Antibody VH and VL residues against a NUDIX domain: a worked set of questions

The target is a NUDIX domain-containing protein from Hyphomicrobiales; NUDIX proteins are best known for hydrolysing nucleoside diphosphate compounds. The binder is an antibody Fv, made of a heavy variable domain (VH) and a light variable domain (VL). Each chain is numbered straight along its own sequence, not by an antibody scheme. All structures here are computed models, and every binding outcome is a computer estimate that no experiment has tested.

Target sequence: MTTFGNKAQTNIPILAAGGVVLRGRKKPLVAVVQLRQQKTWVLPKGKLHKKETAVAAAKREAIEETGRDVVVYEYLGQISYVSGSSPKIAKFWRMEAHGKPRKLMSDVQSVKWLPLNKAVAKLSRPRERKFLQRVGPKALAAAERDSTRTSRLGRFFSRIASRVSLLRFWRYLLLI

Starting design: VH: EVQLVESGGGLVQPGGSLRLSCAASGYDFSDYDIHWVRQAPGKGLEWVGYNNPEENIKNYNEKFKGRFTISSDKSKNTAYLQMNSLRAEDTAVYYCSRDDIYILGYYWGQGTLVTVSS VL: DIQMTQSPSSLSASVGDRVTITCRASQAILISLAWYQQKPGKAPKLLIYSARFLHTGVPSRFSGSGSGTDFTLTISSLQPEDFATYYCQEEYSGETTFGQGTKVEIK

Backbone model:
């Protein structure tokens, strides 16, 4: 089934996926990235590869554009509009960044980690500003709940740690 | 051809549990999300949640969080909806649906009826 | 939490009539709106995505329009097989929401 792979039909969506990537536990900061060519500040996102799910693309693009590993959580929604004759659809998930930063992709000039209100103000594109303003408070609340749950599990397991391997607990938690 | 077949519906008492299955065929199961949507008798459609089998990502309608669990088994090409602490208002036809990355409801199963009654 | 309100709840029309169904979102959702058709005893079928793009195989008598908060599904010349309930759905939010439905009855 290769005869149609090189030509887009009119009305085929332009597909992208990305994340609202949070860092920090008490007062999470939101990632915004600067594109090298256009110098615009955007949410981390990019086009889907062939046979790639939207959530997989969101994770890959978030890692590539922020330079940090991420854990993906709930779907936050999408931004859609018409570009030329085709719809453009960008789907976003809440994510949590971990670890030390790595080298950024060549098309990303900079990453900033900002409080929500400053991240909204920093974004160059009105649709992304409105989107982040809408989903951001809920994303921060969800991240705080997850942080509280992790702390409660940590305290629970420290009380029984003499009986159960802590490495086994952390391995289990990472698999969730 | 893509097919989704729900099963596991039936009569259950309030407070009971039931596991629904969605057997998928005709495509690579791991490449697409599976959504669960329900419809109470004479009522409209209500989204329950979804599961991405490849990344094991799940998203729930807040209304059902804590009582319903969505999962999948890639070796059986099957998605599951585990329903606990069932209430009369959970009586509905439950559908599974495969998206096409952007569009919920690209393919639908026939639905399976769950009746929660004394 | 985005509420989707359809209007009317039901309507009766004759074969050949132009039918218009509206859907209003409680907040702006850009063009992130789909329309579905559901016949009695059957699963829903996708008609339109992104407010105005026809799904493959959907007859051209169906069309969609709108952006922001106000959306319309139009059937330009109603056919007997169009007897069904129609639902709008927003995909803008993380917990996608359906409208309550519009039942189209053929006179």
């Amino acid at each position: 089934m290769t005869t149609f792979g090189n030509k887009a039909q009119t009305n085929i969506p332009i597909l992208a996926a990305g994340g609202v990537v949070l860092r920090g536990r008490k007062k999470p900061l939101v990632a915004v990235v600067q594109l090298r060519q256009q110098k615009t500040w955007v949410l981390p996102k990019g086009k889907l590869h062939k046979k790639e799910t939207a959530v997989a693309a969101a994770k890959r693009e978030a890692i590539e554009e922020t330079g940090r590993d991420v854990v993906v959580y709930e779907y936050l929604g999408q931004i859609s509009y018409v570009s030329g004759s085709s719809p453009k659809i960008a789907k976003f998930w809440r994510m949590e960044a971990h670890g030390k930063p790595r080298k950024l992709m060549s098309d990303v000039q900079s990453v900033k980690w900002l409080p929500l209100n400053k991240a909204v103000a920093k974004l160059s594109r009105p649709r992304e500003r409105k989107f982040l303003q809408r989903v951001g408070p809920k994303a921060l609340a969800a991240a705080e709940r997850d942080s509280t749950r992790t702390s409660r599990l940590g305290r629970f397991f420290s009380r029984i740690a003499s009986r159960v391997s802590l490495l086994r607990f952390w391995r289990y938690l990472l698999l969730i | 051809e893509v097919q989704l077949v729900e099963s596991g519906g039936g009569l259950v008492q309030p407070g009971g549990s039931l596991r629904l299955s969605c057997a998928a065929s005709g495509y690579d199961f791991s490449d697409y999300d599976i959504h669960w949507v329900r419809q109470a008798p004479g009522k409209g459609l209500e989204w329950v949640g979804y599961n991405n089998p490849e990344e094991n990502i799940k998203n729930y309608n807040e209304k059902f969080k804590g009582r319903f669990t969505i999962s999948s088994d890639k070796s059986k090409n099957t998605a599951y909806l585990q329903m606990n602490s069932l209430r009369a208002e959970d009586t509905a036809v439950y559908y599974c649906s495969r998206d096409d990355i952007y569009i919920l409801g690209y393919y639908w199963g026939q639905g399976t009826l769950v009746t929660v009654s004394s | 939490d985005i509420q989707m309100t359809q209007s009317p709840s039901s309507l009766s029309a004759s074969v050949g009539d132009r039918v218009t169904i509206t859907c209003r979102a409680s907040q702006a959702i850009l063009i992130s709106l789909a329309w579905y058709q559901q016949k009695p005893g059957k699963a829903p079928k996708l008609l339109i995505y992104s407010a105005r793009f026809l799904h493959t195989g959907v007859p051209s008598r169906f069309s969609g329009s709108g952006s922001g908060t106000d959306f319309t599904l139009t059937i330009s010349s109603l056919q007997p097989e169009d007897f069904a309930t129609y639902y709008c759905q927003e995909e803008y939010s993380g917990e996608t929401t359906f409208g309550q439905g519009t039942k189209v009855e053929i006179k």

In the starting model, VH covers the target's helix around Val55 and Lys59 and reaches the strand residues Val72, Glu74, Tyr75 and Trp93. VH Asn52, Glu55 and Ile57 all lie against target Val55, and VH Glu55 also forms a salt bridge with target Lys59. VL runs beside the target strand from Leu76 to Val82, where VL Ile31 and Ser32 meet Ser80. VL Tyr92 meets target Arg134, and VL Phe53 sits over Asn11, Val82 and Pro87. This design is the first baseline. A mutation is carried forward only when its design is predicted to improve on the baseline, and that design then becomes the new baseline.

Q: VH Ile101 lies in the third heavy-chain loop. Its backbone hydrogen-bonds to target Lys91, but its side chain has no listed contact. What does I101F do?

A: It is predicted to be advantageous, and I101F joins the baseline. The backbone bond to Lys91 stays, while Phe101 now lies against target Leu15, Ala16, Leu48, Ala54, Ile89 and Lys91. A likely reason is that the larger aromatic ring covers more of this mostly nonpolar patch.

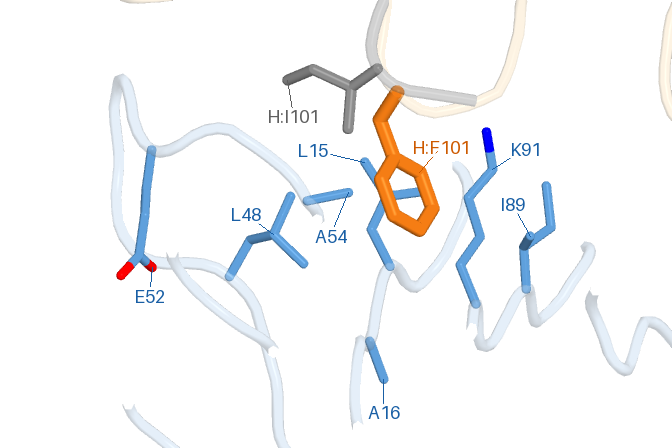
VH I101F with target residues Leu15, Ala16, Leu48, Glu52, Ala54, Ile89 and Lys91; old side chain gray, new one orange, target blue. The close-ups each come from a single predicted structure, whose polar contacts are dashed; the text goes by what most predictions agree on, which may be fewer bonds.

Q: VH Glu55 touches target Val55 and forms a salt bridge with target Lys59. VL Glu91, in the third light-chain loop, only grazes target Tyr75 and Gln78. What happens with VH E55Y + VL E91Q?

A: The pair brings a predicted gain, and both mutations are carried forward. VH Tyr55 lies against target Val55, Ala56 and Lys59, giving up the salt bridge. VL Gln91 hydrogen-bonds to target Gln78, although VL Ser32 loses its own bonds to Gln78 and Ser80. Perhaps a broad aromatic side chain suits the helix better than a charge does, but the two mutations came together and the credit cannot be divided.

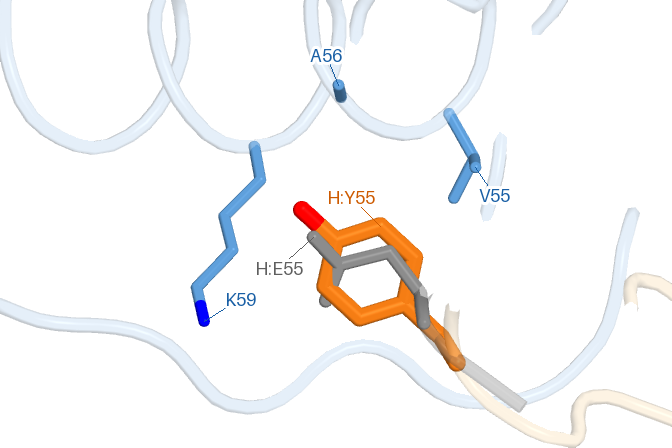
VH E55Y with target residues Val55, Ala56 and Lys59.

Q: VH Asp99 forms a salt bridge with target Lys91. VL Ser50 has slight contact with target Ser80, Pro87 and Ile89, and VL Ser93 with Tyr75, Leu76 and Gly77. How does VH D99S + VL S50A + VL S93D fare?

A: The set is predicted to be tolerated, with no clear change, so the baseline stands. VH Ser99 has no steady target contact and VL Ala50 only a slight one with Pro87, but VL Asp93 forms a salt bridge with target Arg134. One charge pair may simply have replaced another.

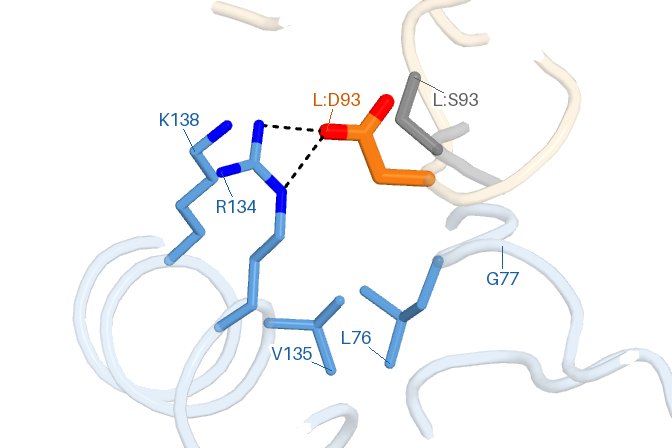
VL S93D with target residues Leu76, Gly77, Arg134, Val135 and Lys138.

Q: VH Asp31 rests against target Thr53, and VL Ile31 against Ser80 and Tyr81. VL Tyr92 pairs backbone to backbone with target Gln78 and lies against Phe131 and Arg134. What follows from VH D31N + VL I31V + VL Y92N?

A: A large predicted loss follows, and none of the three is kept. Yet VL Val31 still covers Ser80 and Tyr81, and VL Asn92 keeps the pairing with Gln78 and hydrogen-bonds to Arg134, losing only Phe131. VH Asn31 has just a faint contact with Lys51 and Thr53. These contacts do not explain so steep a drop, and no single mutation can be blamed.

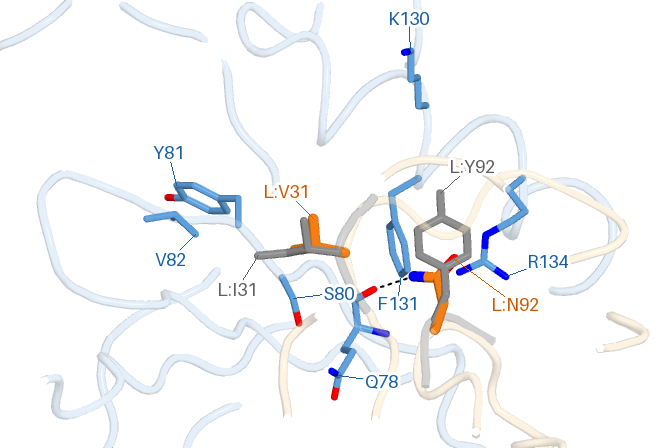
VL Y92N and VL I31V with target residues Gln78, Ser80, Tyr81, Val82, Lys130, Phe131 and Arg134.

Q: VL Phe53, in the second light-chain loop, lies against target Val82 and Pro87. Can a flexible nonpolar side chain replace it, as in F53M?

A: The model says no: F53M alone is predicted to be strongly damaging, and the baseline keeps Phe53. Met53 reaches target Phe4, Asn11 and Pro87 but leaves Val82, and the neighbouring VL Tyr49 loses its hydrogen bond to the backbone of Asn11. The flat aromatic ring probably matters here, since methionine is also nonpolar and still makes contacts.

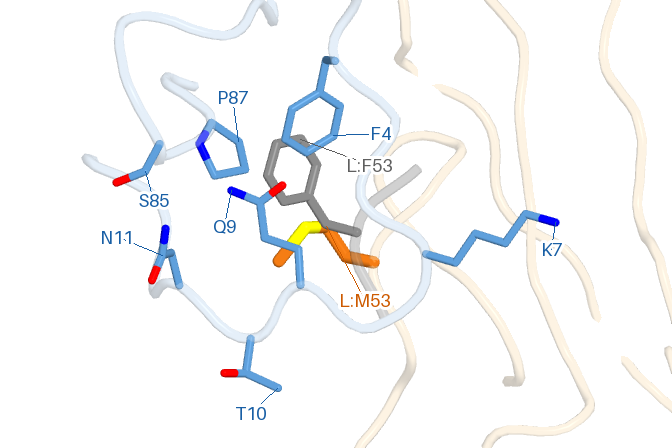
VL F53M with target residues Phe4, Lys7, Gln9, Thr10, Asn11, Ser85 and Pro87.

Q: VH Asn52, in the second heavy-chain loop, has only a light contact with target Val55. What is the effect of N52D, which is nearly the same size but negatively charged?

A: This single mutation is predicted to be severely damaging and is dropped. The model no longer places the binder reliably, so there are no new contacts to read. A charge beside nonpolar Val55 may be unwelcome, though that remains a guess.

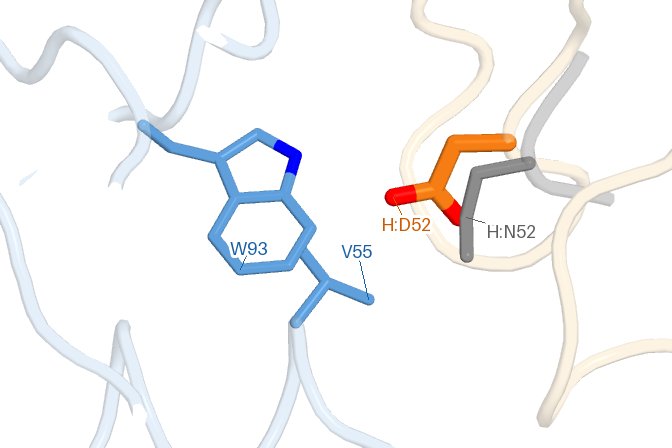
VH N52D, laid onto the earlier design's pose, with target residues Val55 and Trp93.

Q: VH Asn52 lightly touches target Val55, VH Ile57 covers Val72, Glu74 and Trp93, and VL Ile31 covers Ser80 and Tyr81. What does VH N52L + VH I57F + VL I31N do?

A: Again the predicted loss is large, and the baseline is unchanged. The binder has no dependable placement in the model, so new contacts cannot be described. With three mutations at once, the cause stays open.

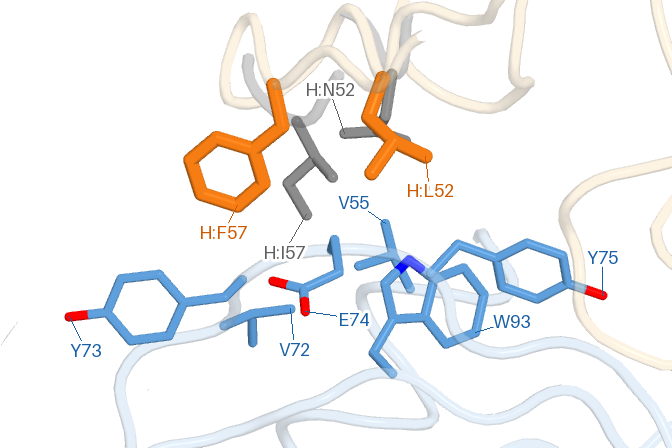
VH I57F and VH N52L, laid onto the earlier design's pose, with target residues Val55, Val72, Tyr73, Glu74, Tyr75 and Trp93.

Q: VL Leu30 lies against target Arg127, VL Ser50 lightly meets Ser80, Pro87 and Ile89, and VL Phe53 covers Val82 and Pro87. What becomes of VL L30V + S50R + F53L?

A: The combination is predicted to be highly damaging, and all three mutations are discarded. No trustworthy pose emerges, so the contacts cannot say why. Losing the aromatic ring at position 53 may contribute, as F53M suggests, but this design does not isolate it.

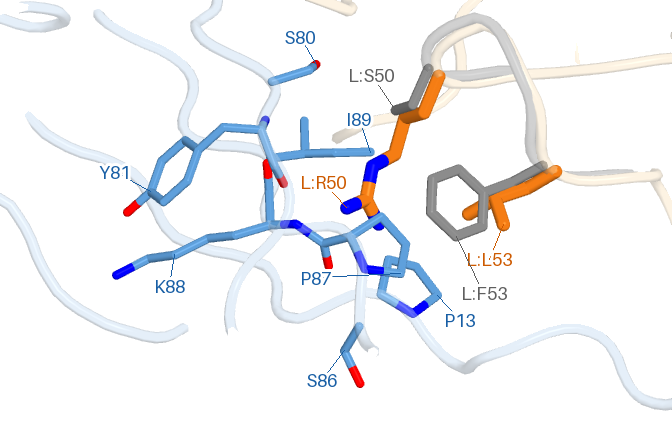
VL S50R and VL F53L, laid onto the earlier design's pose, with target residues Pro13, Ser80, Tyr81, Ser86, Pro87, Lys88 and Ile89.

Q: In the baseline, VH Asp99 still has its salt bridge with target Lys91. What if D99Y removes that charge on its own?

A: It is predicted to be tolerated, about level with the baseline, which stays as it was. Tyr99 makes only slight contact with Lys91. Nearby, VH Tyr102 leaves target Pro13 and Ile89 but gains Leu48 and hydrogen bonds to the backbone of His49 and Glu52. Those gains may offset the lost charge pair.

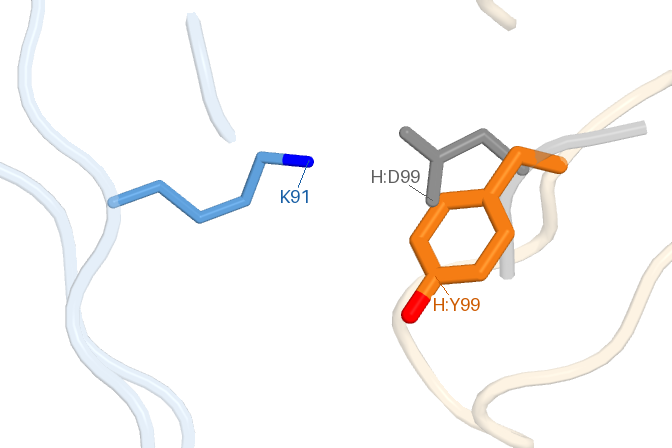
VH D99Y with target residue Lys91.

Q: VL Phe53 covers target Val82 and Pro87, while VL Ser93 lightly meets Tyr75, Leu76 and Gly77. How does VL F53T + S93G compare?

A: It shows a plain predicted loss, and neither mutation is kept. Thr53 has only faint contact with Asn11 and Pro87, whereas Gly93 keeps the same light contacts as Ser93. The small, more polar threonine probably covers this nonpolar spot poorly, though the glycine could also contribute.

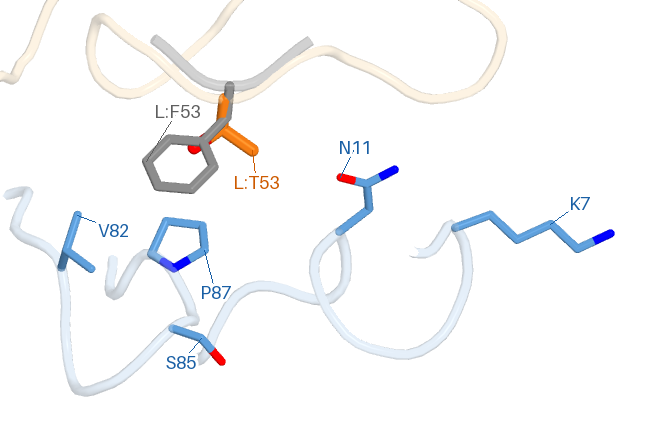
VL F53T with target residues Lys7, Asn11, Val82, Ser85 and Pro87.

Q: VL Leu30, in the first light-chain loop, rests against target Arg127. What does the acidic L30E change?

A: The mutation is predicted to be advantageous, and Glu30 enters the baseline. Its side chain hydrogen-bonds to the backbone of target Ser80. VL Ile31 and Ser32 also bond to Ser80 through their backbones, and Ser32 regains Gln78. Some VH contacts with Thr53, Ala56 and Tyr75 fade. The likely advantage is polarity: glutamate can hydrogen-bond where leucine's side chain cannot.

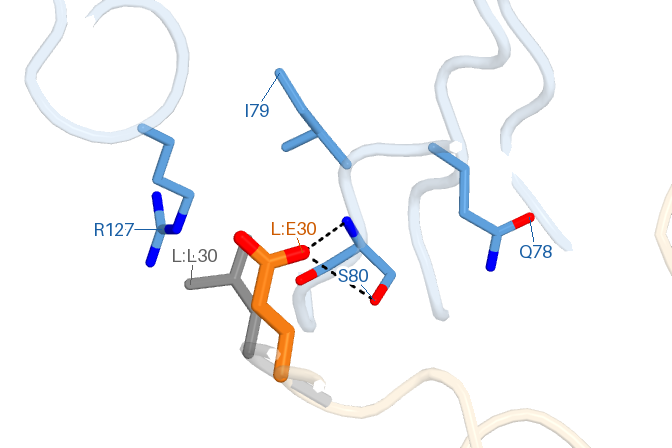
VL L30E with target residues Gln78, Ile79, Ser80 and Arg127.

Q: VH Tyr55 now lies against target Val55 and Lys59. Does it need its ring, or will Y55M serve?

A: Y55M is predicted to be tolerated, with no real difference, so the baseline keeps Tyr55. Met55 touches Val55, Ala56 and Lys59. Both side chains are large and largely nonpolar, which may be enough here.

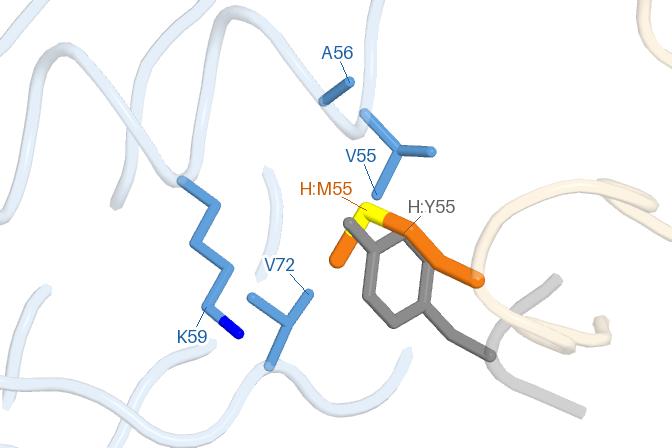
VH Y55M with target residues Val55, Ala56, Lys59 and Val72.

Q: VL Tyr92 pairs through its backbone with target Gln78, and it both hydrogen-bonds to and lies against Arg134. What does Y92R do, placing a positive charge near another?

A: The prediction is neutral, and Tyr92 stays in the baseline. Arg92 keeps the backbone pairing and still lies against Arg134, despite the like charge. Those surviving contacts may offset the repulsion.

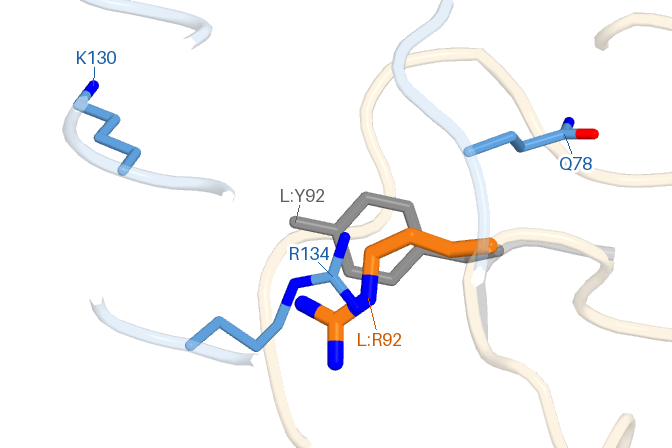
VL Y92R with target residues Gln78, Lys130 and Arg134.

Q: VH Tyr50 only brushes target Tyr75. VL Tyr92 has the contacts just described, and VL Gly94 pairs backbone to backbone with Leu76. What results from VH Y50H + VL Y92F + VL G94S?

A: There is a predicted gain, and all three mutations are carried forward. VH His50 rests against Tyr75. VL Phe92 keeps its pairing with Gln78 and its contact with Arg134 but loses the side-chain hydrogen bond. VL Ser94 gives up the backbone pairing and lies against Tyr75 and Leu76. Added side-chain contact around Tyr75 may help, but the three effects cannot be separated.

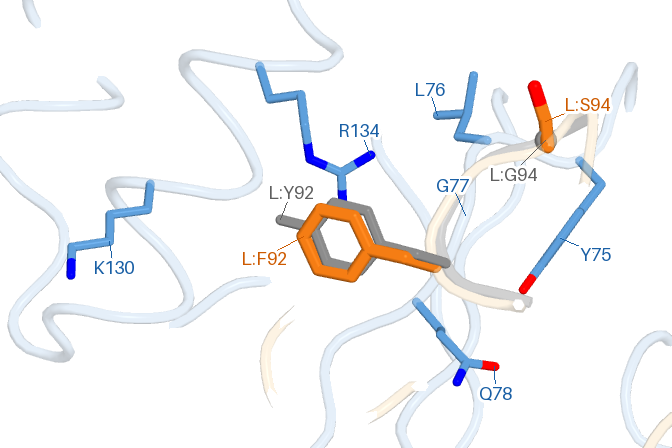
VL Y92F and VL G94S with target residues Tyr75, Leu76, Gly77, Gln78, Lys130 and Arg134.

Q: VH Ile103 has no steady target contact. Does the slightly smaller side chain of I103V matter?

A: It is predicted to be tolerated, with no meaningful change, and the baseline keeps Ile103. Val103 has no steady target contact either, which fits the flat result.

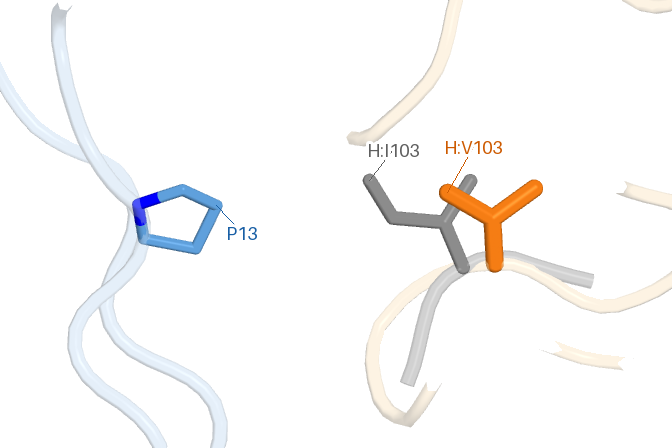
VH I103V with target residue Pro13.

The overall best is therefore the baseline carrying VH Y50H + E55Y + I101F and VL L30E + E91Q + Y92F + G94S. It is predicted to be far better than the starting design, and its modelled interface is confident.

Final design: VH: EVQLVESGGGLVQPGGSLRLSCAASGYDFSDYDIHWVRQAPGKGLEWVGHNNPEYNIKNYNEKFKGRFTISSDKSKNTAYLQMNSLRAEDTAVYYCSRDDFYILGYYWGQGTLVTVSS VL: DIQMTQSPSSLSASVGDRVTITCRASQAIEISLAWYQQKPGKAPKLLIYSARFLHTGVPSRFSGSGSGTDFTLTISSLQPEDFATYYCQEQFSSETTFGQGTKVEIK

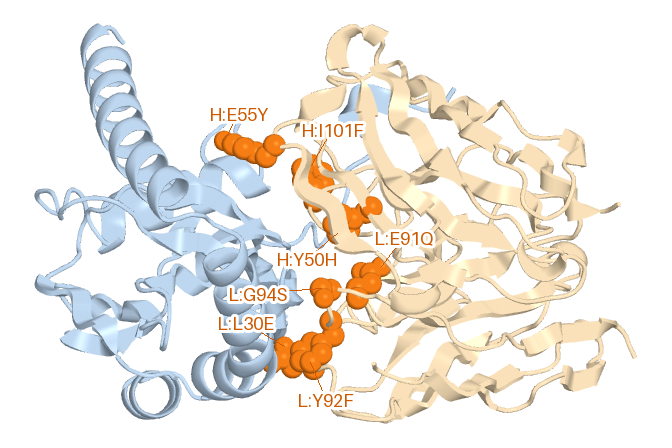
The whole final complex, target pale blue and binder pale orange, with side chains that differ from the start as orange spheres.

What does this target want from a binder? The predictions favor nonpolar cover on the VH side. At VH 101, phenylalanine suits the patch around target Leu15; at VH 55, a large, mostly nonpolar side chain suits Val55 and Lys59, with tyrosine and methionine about equal. VH Ile57 covers Val72, Glu74 and Trp93, and its only replacement, phenylalanine, came in a failed combination. VH Asn52 is best left alone: aspartate fails by itself, and leucine fails in company.

On the VL side, the predictions favor phenylalanine at 53, over Asn11, Val82 and Pro87. Methionine alone is strongly damaging, and leucine and threonine appear only in losing combinations. Glutamate at VL 30 is favored for its bond to the Ser80 backbone. VL 92 keeps its backbone pairing with Gln78 in every variant, yet asparagine belongs to a failed set, so pairing alone does not secure a good prediction. Arginine there is neutral, and phenylalanine belongs to a favorable set. VH His50, VL Gln91 and VL Ser94 also arrived in favorable combinations, so their separate worth is unknown.

VH 99 and VH 103 appear more forgiving. The clearest things to avoid are a negative charge at VH 52 and the loss of the aromatic ring at VL 53.